The target was a glutamine amidotransferase domain-containing protein from Candidatus Rokubacteria bacterium.

Target sequence: MDKICILDMGSQYTHLIARRIREHGVYSEILPNNISIDELKRHKPIGIILSGGPSSVYEEKSPQLTEDFFTYTKKEKIPVLGICYGLHLIIHQ

Starting minibinder sequence: NKEAKLLDKEIISSFEIWYYLLELAEEEEDEEEDALQFFNLWPDEDDPDKFKVLAIFGKKTVTMTVKDEDLDDPEKIAKKIVKKLKQ

All structures, and each mutation's effect on binding, were computed rather than measured.

The first trial changed binder Leu7 to Ile and Asn40 to Glu. Leu7, in the first helix, touched target Tyr13; Asn40, in the first strand, hydrogen-bonded to the target backbone at Gly82 and His88. The pair was predicted to be helpful and gave the working design. Ile7 kept its contact, while Glu40 bonded to the target backbone from Tyr85 through His88. A carboxylate suits a run of backbone amides, which probably explained the gain.

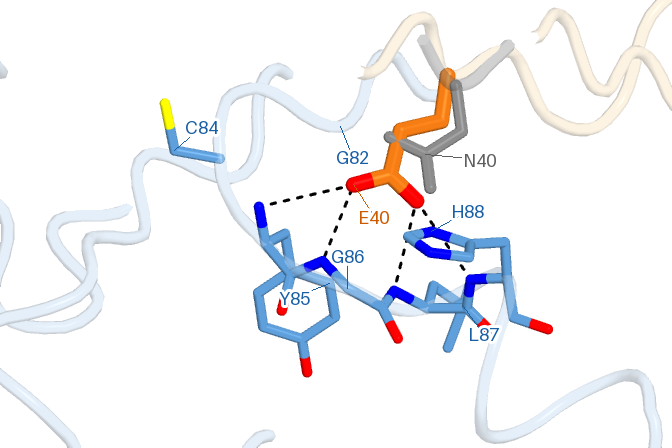
Asn40 to Glu is shown near target Tyr85 through His88, with the old side chain gray, the new orange and the target blue. These views use one predicted model apiece and draw its polar contacts as dashes; the description keeps to bonds found in a majority of the models.

Next came Ile12 to Val, beside target Arg20; Phe38 to Leu, against target Val80, Gly82 and Leu87; and Glu69 to Ser, outside the interface. Predicted to be helpful, all three joined the working design. Val12 retained its partner, and Leu38 met target Phe70, Val80 and Ile91, a plausible hydrophobic fit, though no single mutation could be credited.

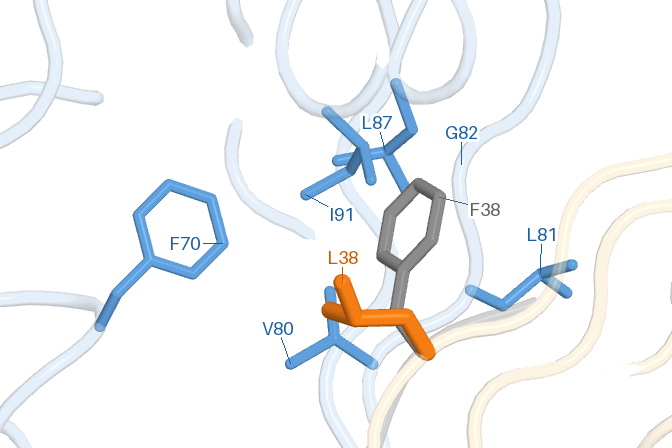
Phe38 to Leu appears with target Phe70, Val80 and Ile91.

Trial 3 changed loop residue Glu32 to Gln and Glu40 to His. The former had a salt bridge to target Lys77; the latter held the target backbone around Gly86. This was predicted to be very harmful and was discarded. The bridge vanished, and His40 bonded to target Gly82 instead, probably a poor substitute for the carboxylate's network.

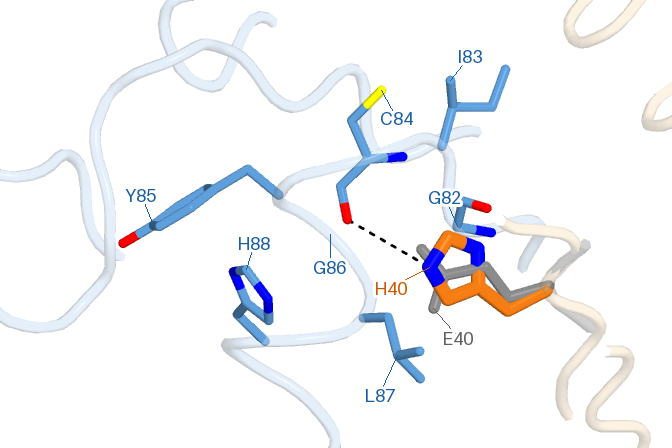
Glu40 to His is shown with target Gly82 through His88.

Trial 4 combined Glu16 to Gln, at a hydrogen bond to target His24, with Gln37 to Leu, whose backbone paired with target Val80. The mutations were predicted to be harmless but were not kept. Both bonds survived, presumably because neither required the original side chain. Leu37 reached target Lys74, while binder Glu32 lost its apparently dispensable salt bridge.

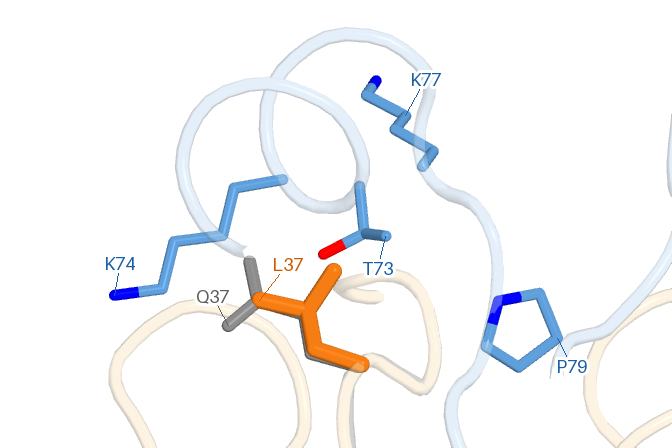
Gln37 to Leu appears beside target Lys74 and Lys77.

Trial 5 made Glu32 to Asp, Gln37 to Gly and Glu40 to Asn, at contacts with target Lys77, Val80 and the Gly86 region, respectively. The set was predicted to be harmful and was dropped. Gly37 kept the backbone pairing, but Asp32 disengaged and Asn40 recovered only its original hydrogen bonds. Shorter reach and a more flexible strand may both have mattered.

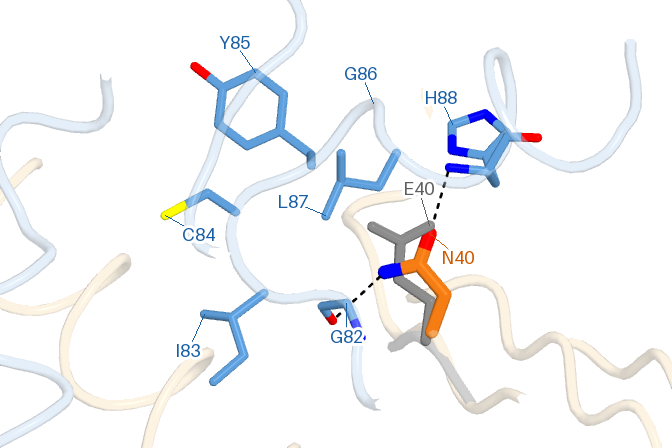
Glu40 to Asn is drawn with target Gly82 through His88.

Trial 6 altered the first helix: Ile7 to Tyr, beside target Tyr13; Phe15 to Asp, among target Ile4, Ile21, His24 and Val26; and Tyr19 to Trp, against target Ile4 and Val26. Predicted to be very harmful, these were rejected. The new aromatics found contacts, but Asp15 turned to polar interactions with target Arg20 and His24, which binder Asp8 and Glu16 lost. Abandoning the hydrophobic patch was a likely cost.

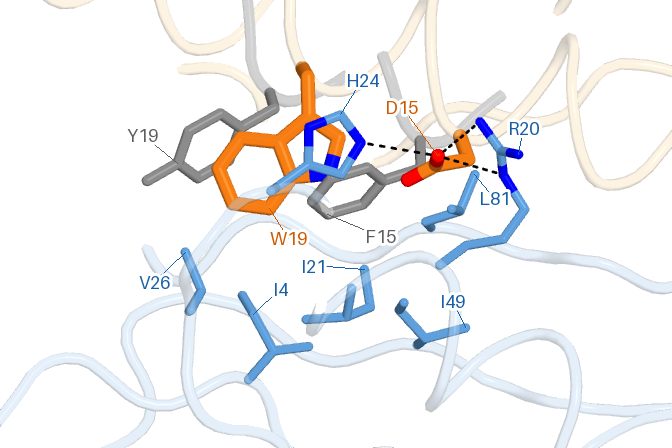
Phe15 to Asp and Tyr19 to Trp appear with target Arg20, Ile21, His24 and Val26.

In trial 7, Ile11 to Trp accompanied Phe39 to Tyr. Ile11 had nestled among target Leu16, Ile17 and Ile83, and Phe39 against target Leu81. The pair was predicted to be severely harmful and was discarded. The binder could not be placed reliably, so crowding by the larger residues was only a guess.

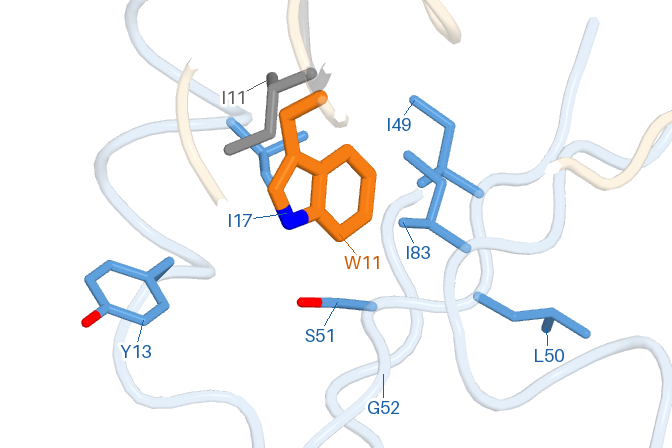
Ile11 to Trp is shown near target Tyr13, Ile17 and Ile83.

Trial 8 introduced Leu22 to Ile, at the helix's contact with target Pro79, and Phe39 to Met, at the strand's contact with target Leu81. These were predicted to be helpful and entered the working design. Both kept their partners, while binder Ser14 gained target Leu81 and binder Leu38 gained target Leu87, suggesting a snugger overall fit.

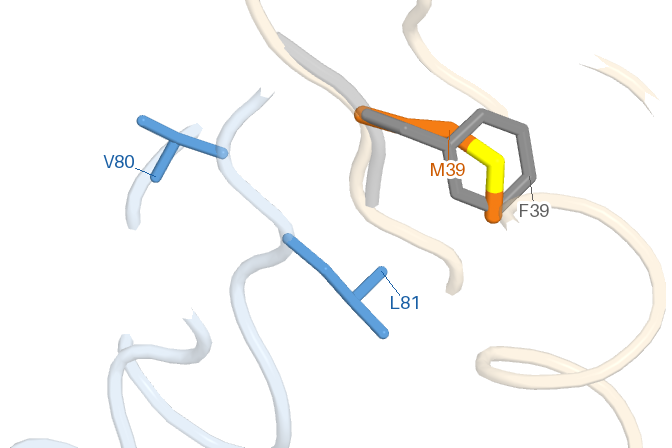
Phe39 to Met appears beside target Val80 and Leu81.

Trial 9 tried Ile22 to Leu, by target Pro79; Gln37 to Phe, by target Val80; and Leu54 to Met, where the second strand covered target His88, Ile91 and His92. The combination, predicted to be harmful, was set aside. Phe37 added target Phe70 and Lys74, but Met54 lost target Ile91. That loss or the reversion at 22 may have outweighed the additions.

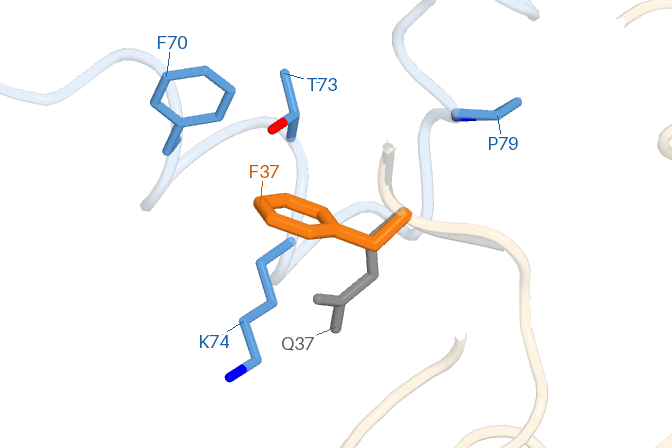
Gln37 to Phe is drawn with target Phe70 and Lys74.

Trial 10 brought Phe15 to Met, Leu36 to Ala and Leu54 to Phe. On the target, Phe15 had touched Ile4, Ile21 and His24, Leu36 had touched Pro79, and Leu54 the His88 helix. The mutations were predicted to be very harmful and were dropped. Of these target partners, the new residues retained only Ile21, so poorer packing was probably spread across several sites.

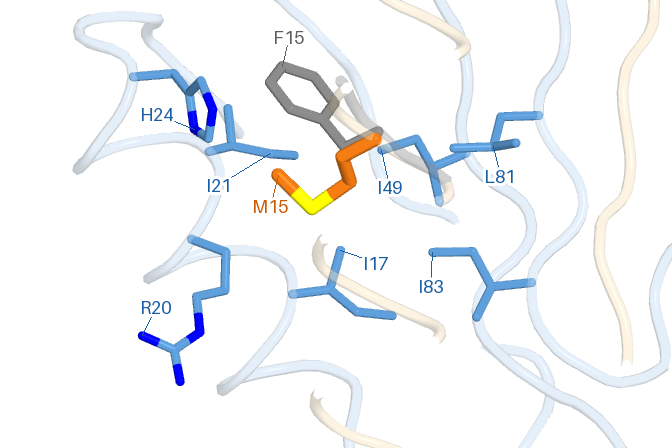
Phe15 to Met appears with target Arg20, Ile21 and His24.

Val12 to Pro, Ser14 to Asp and Met39 to Arg made up trial 11. Val12 had rested against target Arg20, the others against target Leu81. Predicted to be severely harmful, the set was rejected. No dependable arrangement emerged; proline may have disrupted the helix, and charges probably suited the nonpolar surroundings poorly.

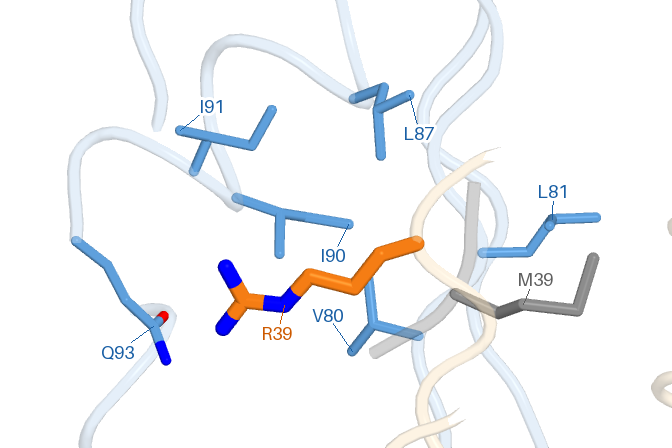
Met39 to Arg is shown near target Val80, Leu81 and Leu87.

Trial 12 paired Glu32 to Asp, at the bridge to target Lys77, with Leu54 to His, over target His88, Ile91 and His92. This was predicted to be harmful and was not adopted. Asp32 kept contact without the bridge, His54 disengaged, and binder Glu40 lost some backbone bonds. Histidine may have lacked the shape to replace leucine.

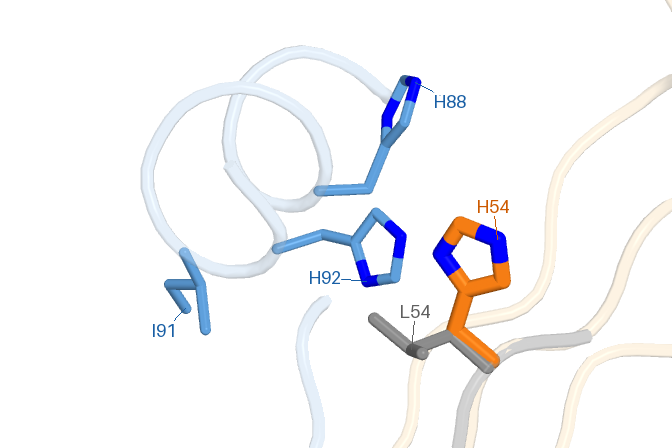
Leu54 to His appears with target His88, Ile91 and His92.

Trial 13 changed Glu10 to Gln, where the helix grazed target Cys84, and Leu38 to Phe, among target Phe70, Val80, Leu87 and Ile91. Together they were predicted to be harmless, and the working design stood. Gln10 remained peripheral, while Phe38 traded target Phe70 for Gly82, suggesting that this patch accepted either leucine or phenylalanine.

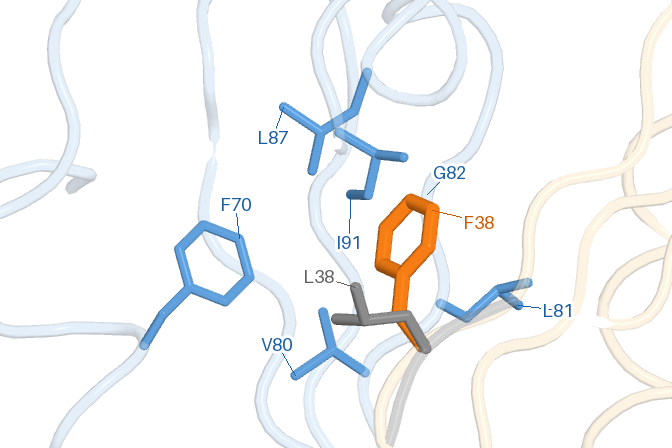
Leu38 to Phe is drawn among target Val80, Leu87 and Ile91.

Glu10 to Gln, near target Cys84, returned in trial 14 with Tyr19 to Met, against target Ile4 and Val26, and Met39 to Phe, against target Leu81. Although predicted to be harmless, they were not retained. Phe39 preserved the strand pairing, and Met19 merely brushed target His24, implying that the tyrosine's contacts were not essential.

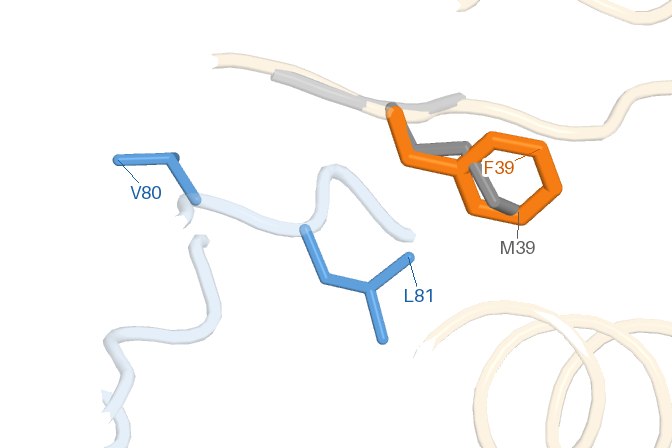
Met39 to Phe appears beside target Val80 and Leu81.

Trial 15 made Glu10 to Asp, Glu16 to Pro and Ile22 to Arg, at helix contacts with target Cys84, His24 and Pro79, respectively. These were predicted to be harmful and were discarded. Each kept its neighbor, but Pro16 lacked the hydrogen bond, and binder Ser14 and Phe15 lost packing, perhaps because proline distorted the helix.

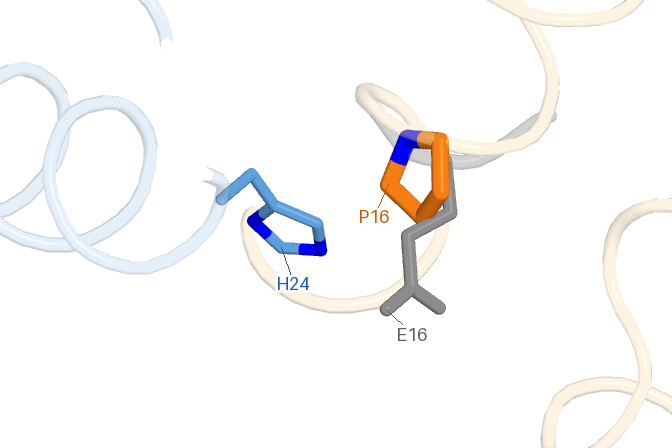
Glu16 to Pro is shown with target His24.

Trial 16 joined Leu38 to Ile with Ile56 to Phe, at strand positions that both touched the hydrophobic patch around target Ile91. Predicted to be harmful, the pair was dropped. Ile38 kept only target Phe70 and Leu87, and Phe56 made no lasting contact. Shape apparently mattered here as well as hydrophobicity.

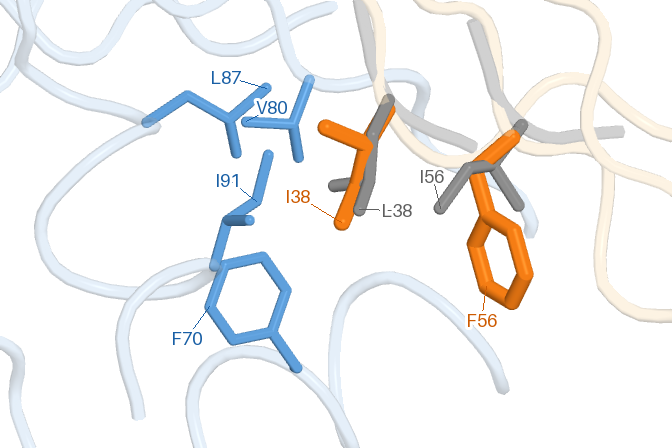
Leu38 to Ile and Ile56 to Phe appear with target Phe70, Val80, Leu87 and Ile91.

Trial 17 tested Phe15 to Tyr, among target Ile4, Ile21 and His24, and Met39 to Arg, whose backbone bonded to target Val80 and Gly82. This was predicted to be very harmful and was rejected. Tyr15 kept the ring's contacts, whereas Arg39 lost the backbone bonds and the pairing shifted to binder Leu38, making arginine the likelier cause.

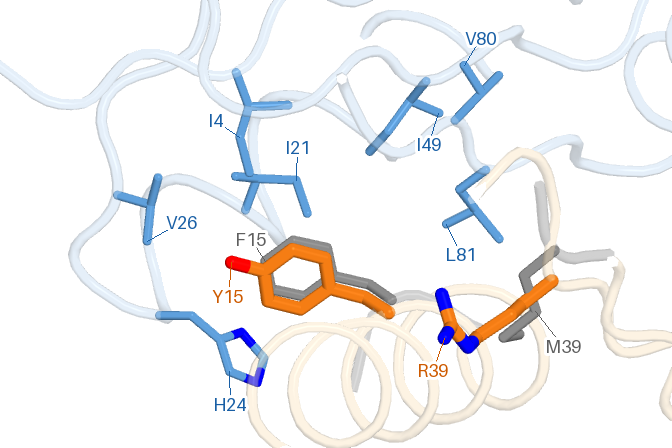
Phe15 to Tyr and Met39 to Arg are drawn with target Ile21, His24, Val80 and Leu81.

In trial 18, Ile11 to Thr came with Leu54 to Phe. Ile11 had touched target Leu16, Ile17 and Ile83, and Leu54 the target's His88 helix. The pair, predicted to be highly harmful, was set aside. Thr11 lost target Leu16 and Phe54 came away from the target, probably weakening both hydrophobic sites.

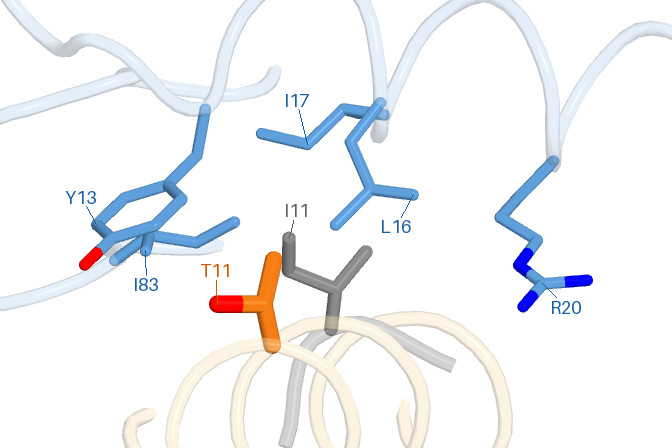
Ile11 to Thr appears near target Leu16, Ile17 and Ile83.

Trial 19 combined Val12 to Ile, beside target Arg20; Trp18 to Met, among target Ile4, Gly47, Ile49 and Pro79 through Leu81; and Met39 to Phe, against target Leu81. They were predicted to be very harmful and were discarded. Ile12 and Phe39 maintained their contacts, but Met18 reached only target Leu81, pointing to loss of the broad indole ring as the likely cause.

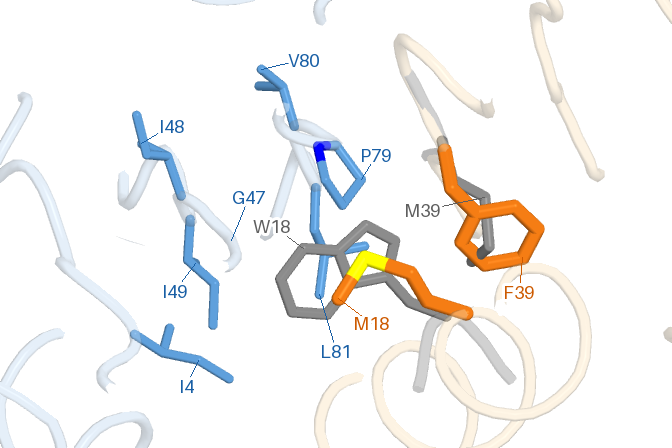
Trp18 to Met and Met39 to Phe are shown with target Ile4, Ile49, Pro79 and Leu81.

The best design carried Leu7 to Ile, Ile12 to Val, Leu22 to Ile, Phe38 to Leu, Phe39 to Met, Asn40 to Glu and Glu69 to Ser. It was predicted to be far better than the start, with a confidently modelled interface.

Final sequence: NKEAKLIDKEIVSSFEIWYYLIELAEEEEDEEEDALQLMELWPDEDDPDKFKVLAIFGKKTVTMTVKDSDLDDPEKIAKKIVKKLKQ

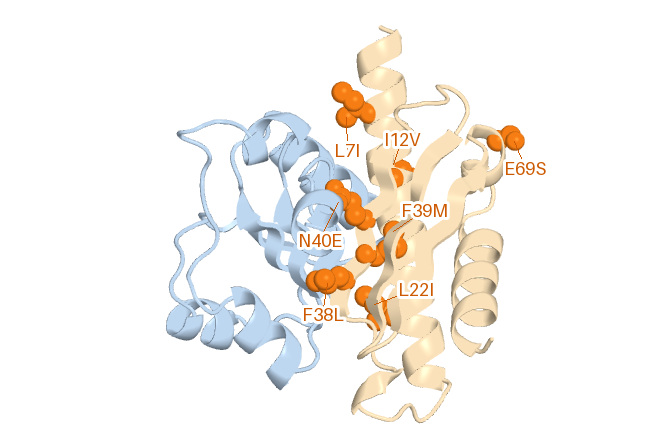
The final complex is shown with the target pale blue, the binder pale orange and mutated side chains as orange spheres.

The predictions favored a binder helix presenting Ile11, Phe15 and Trp18 to the target's hydrophobic face, alongside a strand pairing with target Val80 and Gly82. On that strand they accepted Leu or Phe at 38 and Met or Phe at 39, and preferred Glu40 for bonding to the target backbone from Tyr85 through His88. Aliphatic binder residues Leu54 and Ile56 suited the surface around target Ile91, while binder positions 10, 16, 19 and 37 tolerated some change. Judging from mutations made in combination, the predictions disfavored proline in the helix, charge at 15 or 39, a smaller residue at 18, a bulky or polar one at 11, rings at 54 or 56, and replacing the carboxylate at 40.